The target is a Nudix hydrolase domain-containing protein from an Opitutae bacterium, and this sequence may cover just one domain of it: MDKPRKRVVSTLLHNEDRFLILERSSLVGSFQGYWSCISGYVEEGEDPLKTALREVTEETRIEAVSLALRSQYGPNFSETEDLVFESYWFLFDSAQSKVEIDWEHNQFAWVKPEEIPKYKMVPWFDELLGRLTRP

Its site is a largely acidic patch of helix and neighbouring loops. The binder is an antibody Fv, which starts as: VH: EVKLHQSGAELVNPGASVKISCKAPGYSVIIKKAEWVKQRPGHGLEWIGEIILAIGKTNYNEKFKDKATFTADTSSNTAYMQLSSLTSDDSAVYYCAKRSWVYWGQGTTVTVSS VL: DIELTQSPSSMYASLGERVTITCKASQDVRGLLNWFQQKPGKSPKTLIYHAIILADGVPSRFSGSGSGQDYSLIISSLEFEDMGIYYCLQSYSFPYTFGGGTKLELK

This is the structural model for those sequences.
Amino acid sequence: MDKPRKRVVSTLLHNEDRFLILERSSLVGSFQGYWSCISGYVEEGEDPLKTALREVTEETRIEAVSLALRSQYGPNFSETEDLVFESYWFLFDSAQSKVEIDWEHNQFAWVKPEEIPKYKMVPWFDELLGRLTRP
Amino acid sequence: EVKLHQSGAELVNPGASVKISCKAPGYSVIIKKAEWVKQRPGHGLEWIGEIILAIGKTNYNEKFKDKATFTADTSSNTAYMQLSSLTSDDSAVYYCAKRSWVYWGQGTTVTVSS
Amino acid sequence: DIELTQSPSSMYASLGERVTITCKASQDVRGLLNWFQQKPGKSPKTLIYHAIILADGVPSRFSGSGSGQDYSLIISSLEFEDMGIYYCLQSYSFPYTFGGGTKLELK
Repeated sequence: MDKPRKRVVSTLLHNEDRFLILERSSLVGSFQGYWSCISGYVEEGEDPLKTALREVTEETRIEAVSLALRSQYGPNFSETEDLVFESYWFLFDSAQSKVEIDWEHNQFAWVKPEEIPKYKMVPWFDELLGRLTRP
Repeated sequence: EVKLHQSGAELVNPGASVKISCKAPGYSVIIKKAEWVKQRPGHGLEWIGEIILAIGKTNYNEKFKDKATFTADTSSNTAYMQLSSLTSDDSAVYYCAKRSWVYWGQGTTVTVSS
Repeated sequence: DIELTQSPSSMYASLGERVTITCKASQDVRGLLNWFQQKPGKSPKTLIYHAIILADGVPSRFSGSGSGQDYSLIISSLEFEDMGIYYCLQSYSFPYTFGGGTKLELK
């Protein structure tokens, strides 16, 4: 029997040489207390780019009209014992920096790349950042 | 096009309660947060509230706080809304929708007999 | 509560005509403004979410625009199947609220 497949997006926002990172709350299913960018599942029949925009506006209240796609990477496949993840990564330039978070996150920060090591980041973040910011 | 499936129409007596269910057909659509909406002829659409299925957290429109009670069963990916102390004003079509309002249920007609 | 004022409340239009429906919010809703179409006896169908994002399966003749308090739904070339009632919804601040609707009928 083939493992179930889940399509996921991860979305990094850039404003004025800074990236948005958010601390995952104790109420989310995994990596509680870790810092990451915005992520979510792709709904059946939904385009991953539209998913990324939807998740950004839902989780940060940054308006979709203020976002411009800079780069993307994927699909990337990774496999756990139980699941196959099909991941899509997006980098947007954001004209807005005002963030309003919900229950999924405890706090947020706009950080320069050299500040990132100060945070307990999810394991895939360094690869995500490298792939999305490569010339 | 994937839609949410709601339980069937209800004909009930005044003062009774009804419980409406909402789930995705199959397992490909995850209901992370369910929104509930009331529609009466000539009255437009009214947001009743929402439930975050994974944690059971609810947000009610104050207008409906004493009328509606939300619950969820995460193992079956199903949201529920119970309407209590029914009156003729509660006769309406009730919809569920996912957060971001991308998918809607087919609606459940509740008719409170006079 | 955030009030949404739709204009017009009803209109007649010809096939192929460009149609614009507006929704004005009583305060800034930060682009969390959604558009639905409802046909008689049917559930609402999402057209546009978050002001500008076209829902999957919705024809490209539909588009959304606006920010802050002022939003528009545009049908670039009206088709017969576009008849129905159009609603906006703000999903920014509780309680979420709907506009009063715009009934679109064929001339």

Glutamates such as E43, E46, E58 and E63 are spread across the site, with the basic K50, R54 and R61 among them. Target residues carry no prefix, while H: and L: mark the binder's heavy and light chains, each numbered sequentially. Nothing here is measured: the structures are computed, and each mutation's effect is inferred from how a model rates the predicted interface. Each mutant is built on, and compared with, the template, meaning the best design so far.

The first mutant is L:H50D + L:I52D. The histidine lies against R54, T57 and E58 and hydrogen-bonds to T57, while the isoleucine covers A64 and V65. The pair is predicted to be very harmful. The model cannot place this mutant reliably, so its contacts are unknown. Carboxylates plausibly sit badly beside E58 and a nonpolar patch, but neither mutation can be singled out.

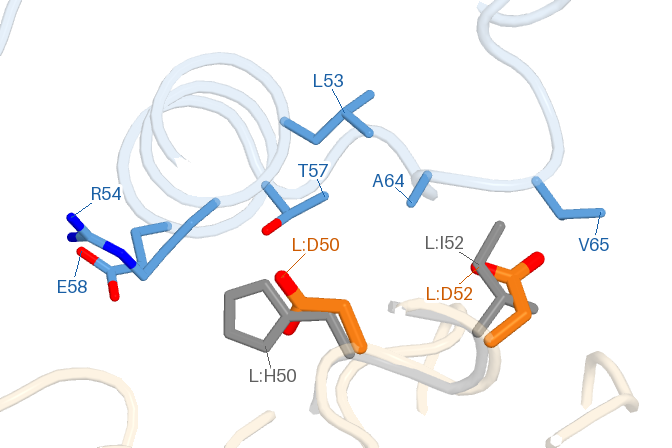
L:H50D + L:I52D laid onto the template's pose near R54, T57, E58, A64 and V65, with old side chains gray, new ones orange and target residues blue. Each close-up shows one of several predicted models, with close polar atoms joined by dashes; the text follows the consensus of the predictions, so the two can differ.

L:D56A removes an aspartate that forms a salt bridge with K50. It is predicted to be harmless, though no improvement, so the template stays. The alanine only grazes G45, suggesting that the bridge adds little, as is common when water competes for both charges.

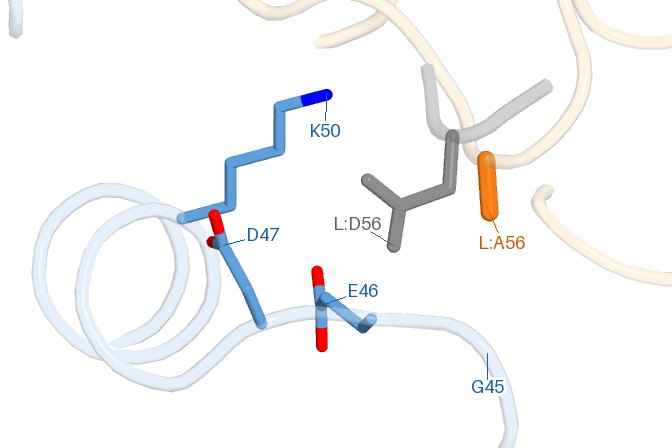
L:D56A with G45, E46, D47 and K50.

H:K98H replaces the CDR-H3 lysine that pairs with E43. The prediction hardly moves. Histidine, mostly uncharged at neutral pH, makes only faint contact with E43, so this salt bridge also seems dispensable here.

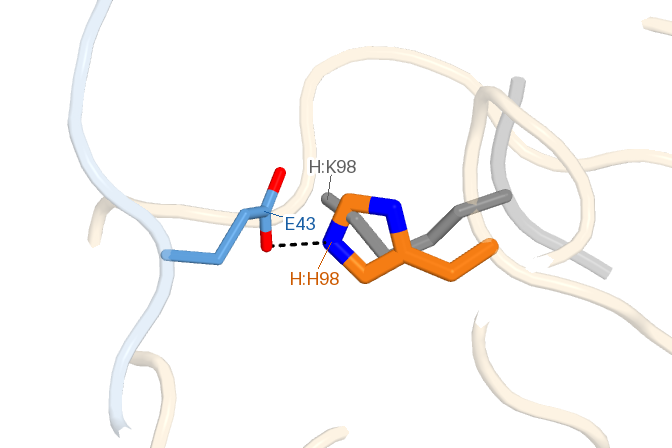
H:K98H beside E43.

H:V29F + L:Y92W enlarges two side chains. The valine just reaches E43; the tyrosine rests on R61 and E100, hydrogen-bonding to E100 and, through its backbone, to R61. This mutant is predicted to bind more tightly and becomes the template. H:F29 settles against E43, and L:W92 keeps the R61 contacts but leaves E100. Elsewhere, H:R99 gains hydrogen bonding to the Y41 backbone and H:Y103 to E46, while L:R30 loses its bridge to E100. Either larger ring, or the accompanying rearrangement, could be responsible.

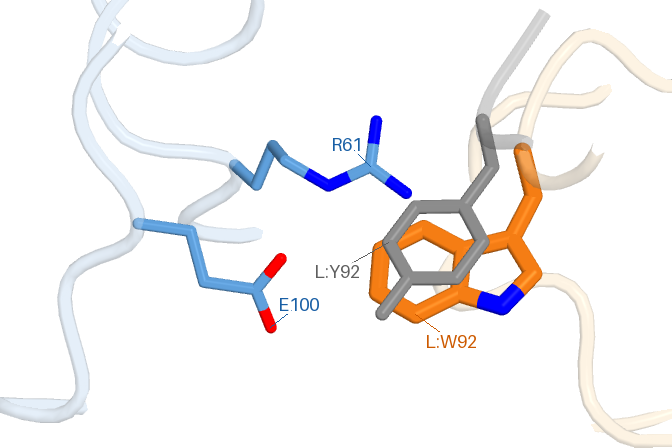
L:Y92W with R61 and E100.

L:L54Y alters a CDR-L2 leucine whose backbone hydrogen-bonds to K50. It comes out far behind in the prediction. That bond survives, so the local contacts do not explain the loss. H:R99, however, moves from Y41 and E46 to E58 and E59, hinting that the ring changes how the whole Fv sits.

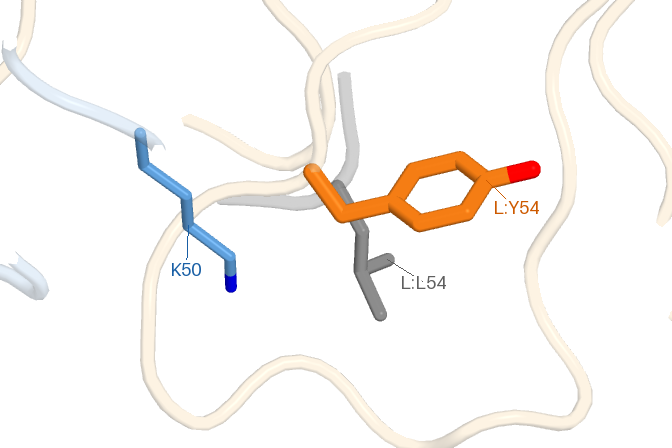
L:L54Y next to K50.

In H:F29L + L:H50F, the outgoing phenylalanine lies on E43 and the histidine on R54 and T57. Predicted binding is about unchanged, and neither mutation is kept. H:L29 retains little contact with E43, whereas L:F50 covers R54, T57 and E58. Another flat ring may serve in place of the histidine, or a gain and a loss may cancel.

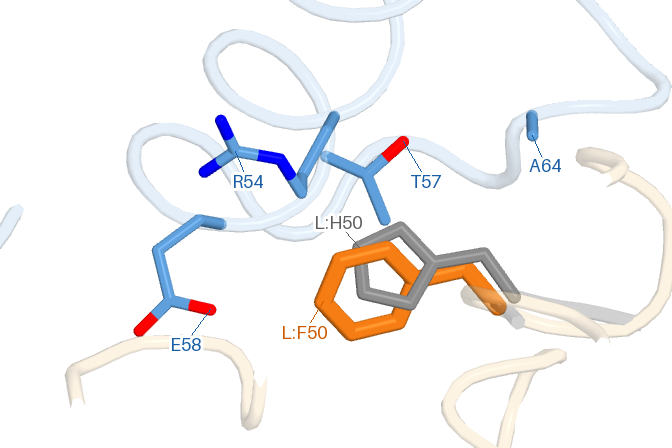
L:H50F among R54, T57, E58 and A64.

L:L54F + L:D56T changes two partners of K50. The leucine bonds to it through the backbone, and the aspartate bridges to it while touching E46 and hydrogen-bonding to the D47 backbone. The mutant is predicted to bind more weakly. L:F54 merely brushes K50, and L:T56 lies against G45. Given the earlier single mutations at both positions, the aromatic ring is the likelier cause, although this pair does not isolate it.

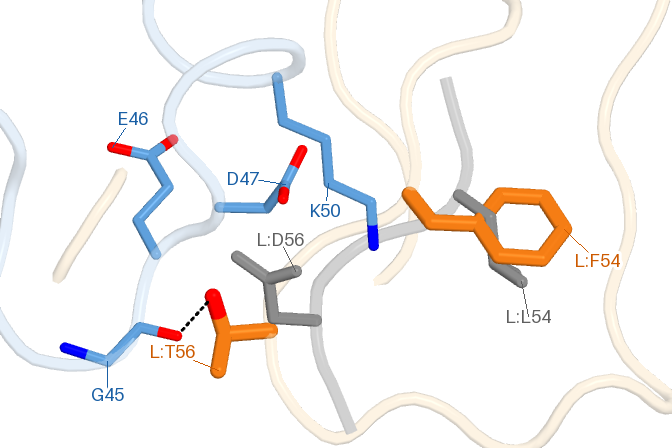
L:L54F + L:D56T with G45, E46, D47 and K50.

H:V102L lengthens a CDR-H3 valine that only skims R54. The mutation is predicted to be helpful and joins the template. Leucine reaches E46 as well as R54, but both contacts are too light to explain much. It may instead fill space better and support the loop.

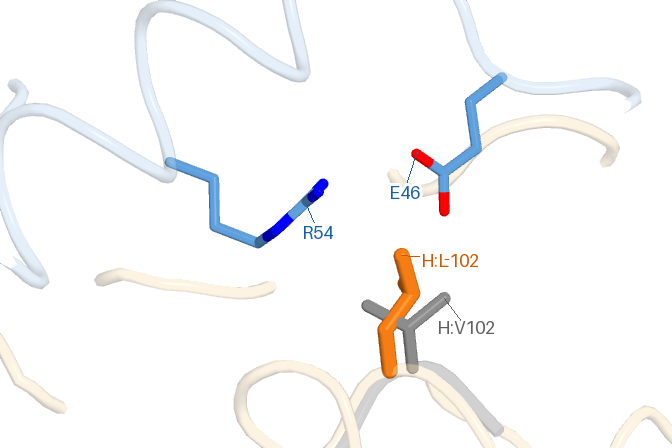
H:V102L near E46 and R54.

H:L102Y + L:R30T replaces that leucine along with an arginine that forms a salt bridge with E63 and lies near the target's like-charged K98. The prediction puts this mutant far behind, with no dependable binding arrangement. Threonine cannot supply the charge, and tyrosine may crowd CDR-H3; either could contribute.

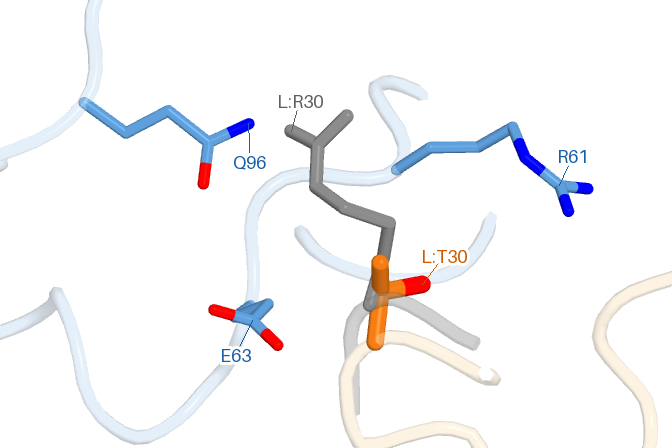
L:R30T with R61, E63 and Q96.

H:L102Q + L:R30Y revisits the same leucine, beside E46 and R54, and the same arginine on E63. Much weaker binding is predicted. H:Q102 lightly touches E43, E46 and R54, and L:Y30 leans on E63 without a salt bridge, while H:K32 loses its bridges to E55 and E59. Both mutants at these positions give up a positive charge and an aliphatic side chain together, so which matters more remains open.

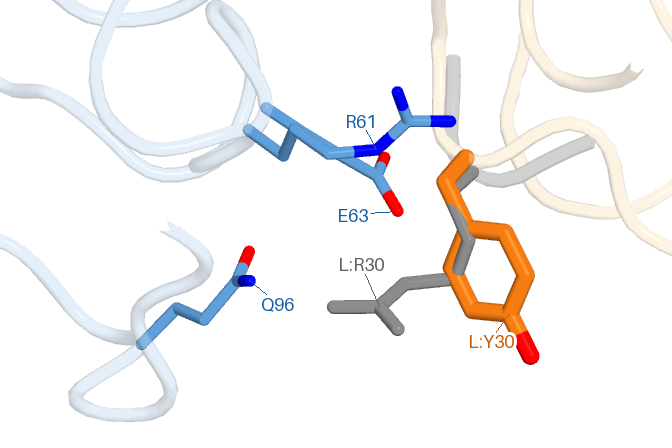
L:R30Y with R61, E63 and Q96.

Next comes H:R99M + L:I52V. The arginine bridges to E46, hydrogen-bonds to the Y41 backbone and lies along E43 and the like-charged R54; the isoleucine covers A64 and V65. These mutations are predicted to be strongly harmful. Methionine still touches E43 and R54 but makes none of the polar links, valine keeps only V65, and H:Y103 loses its hydrogen bond to E46. Removing a cation from among glutamates is probably costly, though the smaller nonpolar contact may share the blame.

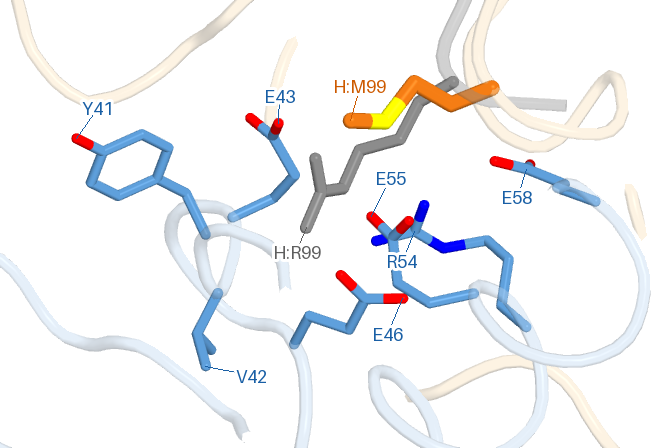
H:R99M amid Y41, E43, E46, R54, E55 and E58.

H:F29V + H:I30P restores the starting valine in place of a phenylalanine now touching K6, Y41 and E43, and replaces an isoleucine that has no lasting target contact. It comes out ahead in the prediction and is carried forward. H:V29 sits on Y41 and E43, with a backbone hydrogen bond to E43. H:Y27 meets E44, and H:K98 regains its bridge to E43. Proline itself stays off the target but restricts the backbone, so it may help shape CDR-H1; its share cannot be separated from the valine's.

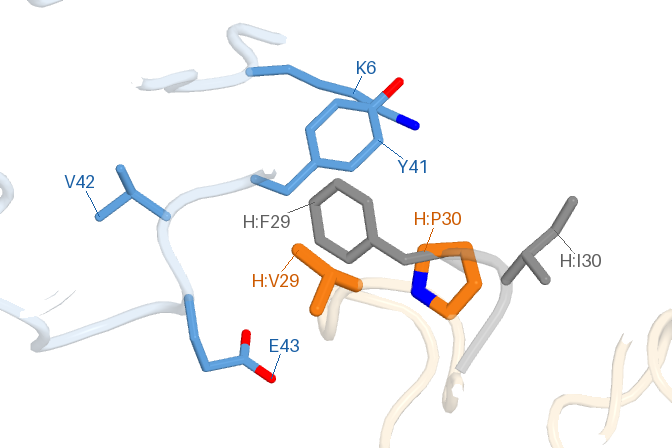
H:F29V + H:I30P with K6, Y41, V42 and E43.

L:G31L adds a side chain to a glycine whose backbone hydrogen-bonds to E63. The mutant is predicted to bind far more weakly. Leucine contacts E63 and V65, but the hydrogen bond disappears and L:L32 comes away from T57. Glycine probably permits a close approach that the added bulk prevents.

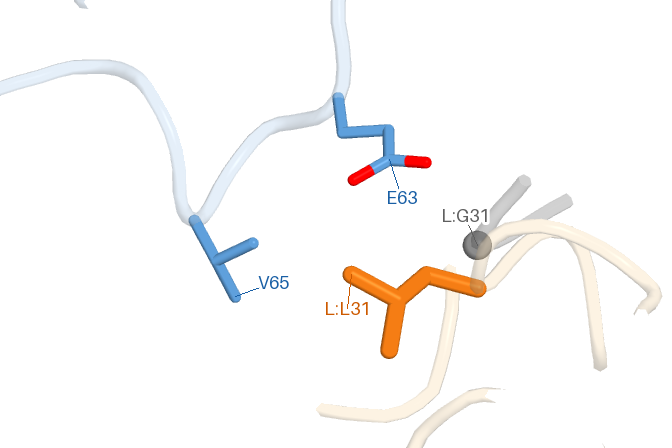
L:G31L beside E63 and V65.

L:W92S shrinks the tryptophan that rests against R61 and bonds to it through the backbone. The change is predicted to be harmless, and the template keeps its tryptophan. Serine preserves the backbone bond, while L:R30 recovers links to E100 and the R61 backbone. The large ring therefore seems optional, perhaps because L:R30 compensates.

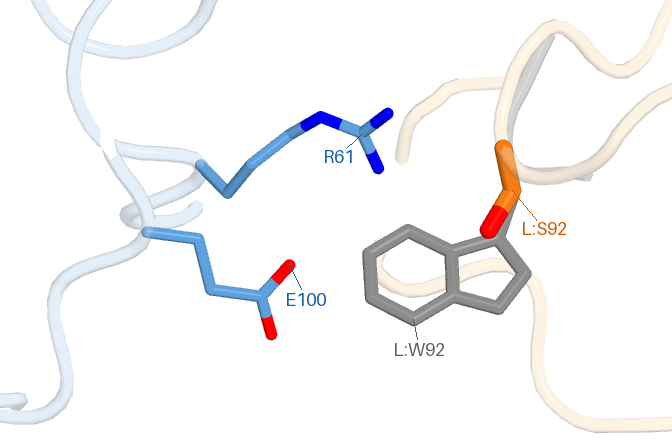
L:W92S with R61 and E100.

L:A55L enlarges an alanine in marginal contact with K50. It comes out behind in the prediction. Leucine finds no consistent partner, and on the other chain H:V2, H:Y27 and H:S28 lose contacts with E43 and E44. Bulk in this part of CDR-L2 may again be shifting the Fv.

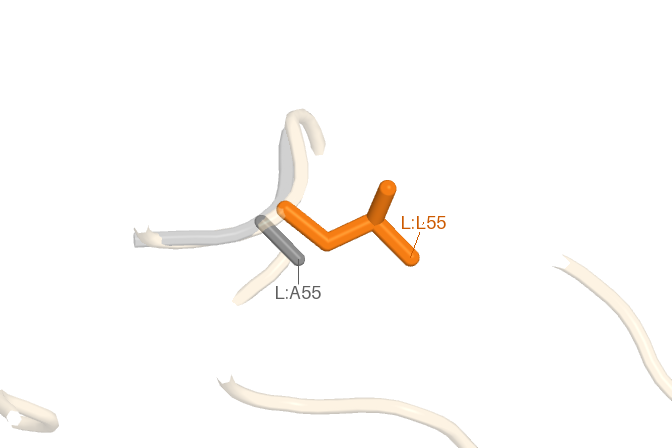
L:A55L, with no target residue close enough to be drawn.

H:K98T + L:Y49G removes the lysine paired with E43 and a framework tyrosine that lies on R54 and hydrogen-bonds to the K50 backbone. The predicted harm is large. Neither new residue keeps a steady hold on the target, and CDR-H1 loses hydrogen bonds to E43. Since H:K98H is tolerated in the starting design, the missing tyrosine is the stronger suspect, though threonine need not behave like histidine.

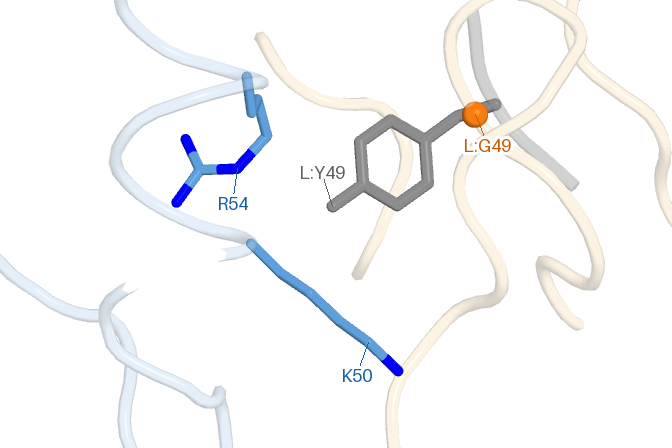
L:Y49G with K50 and R54.

The best design overall carries H:I30P + H:V102L + L:Y92W, with H:V29 back as it began. It comes out far ahead of the start in the prediction, and its interface is modelled with confidence. Its sequence is: VH: EVKLHQSGAELVNPGASVKISCKAPGYSVPIKKAEWVKQRPGHGLEWIGEIILAIGKTNYNEKFKDKATFTADTSSNTAYMQLSSLTSDDSAVYYCAKRSWLYWGQGTTVTVSS VL: DIELTQSPSSMYASLGERVTITCKASQDVRGLLNWFQQKPGKSPKTLIYHAIILADGVPSRFSGSGSGQDYSLIISSLEFEDMGIYYCLQSWSFPYTFGGGTKLELK

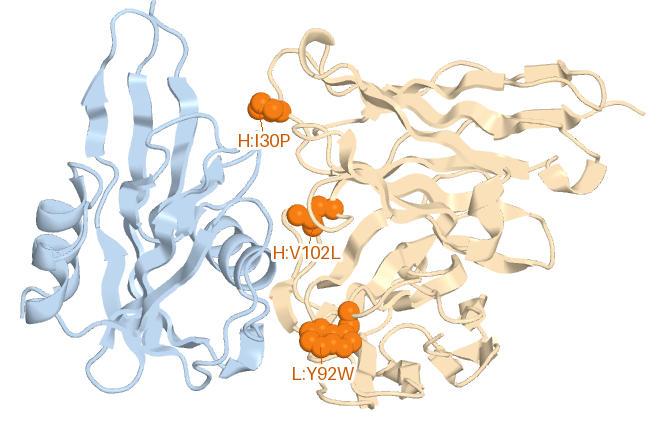
The final complex, with the target pale blue, the binder pale orange and the side chains of H:I30P + H:V102L + L:Y92W as orange spheres.

The predictions favor a binder that meets this target's glutamates with positive side chains: H:R99 at E46, H:K32 at E55, E59 and E104, and L:R30 at E63. That advice rests on contacts and paired mutations, and some salt bridges, those of H:K98 and L:D56, appear replaceable. Along the helix, the favored design lays the rings of L:Y49 and L:H50 against R54, with the aliphatic L:I52 and L:I53 over L53, A64 and V65. On the heavy chain, leucine is preferred to valine at H:102, and H:V29 together with H:P30 suits the stretch around E43. At L:92, the backbone bond to R61 persists with large and small side chains alike.

The predictions argue against bulk at L:G31 or L:A55, an aromatic ring at L:54, and acids placed together at L:50 and L:52. They also disfavor the combinations that strip away H:R99, L:R30 or L:Y49. Where the light-chain backbone approaches K50 and E63, they favor side chains compact enough to leave that fit undisturbed.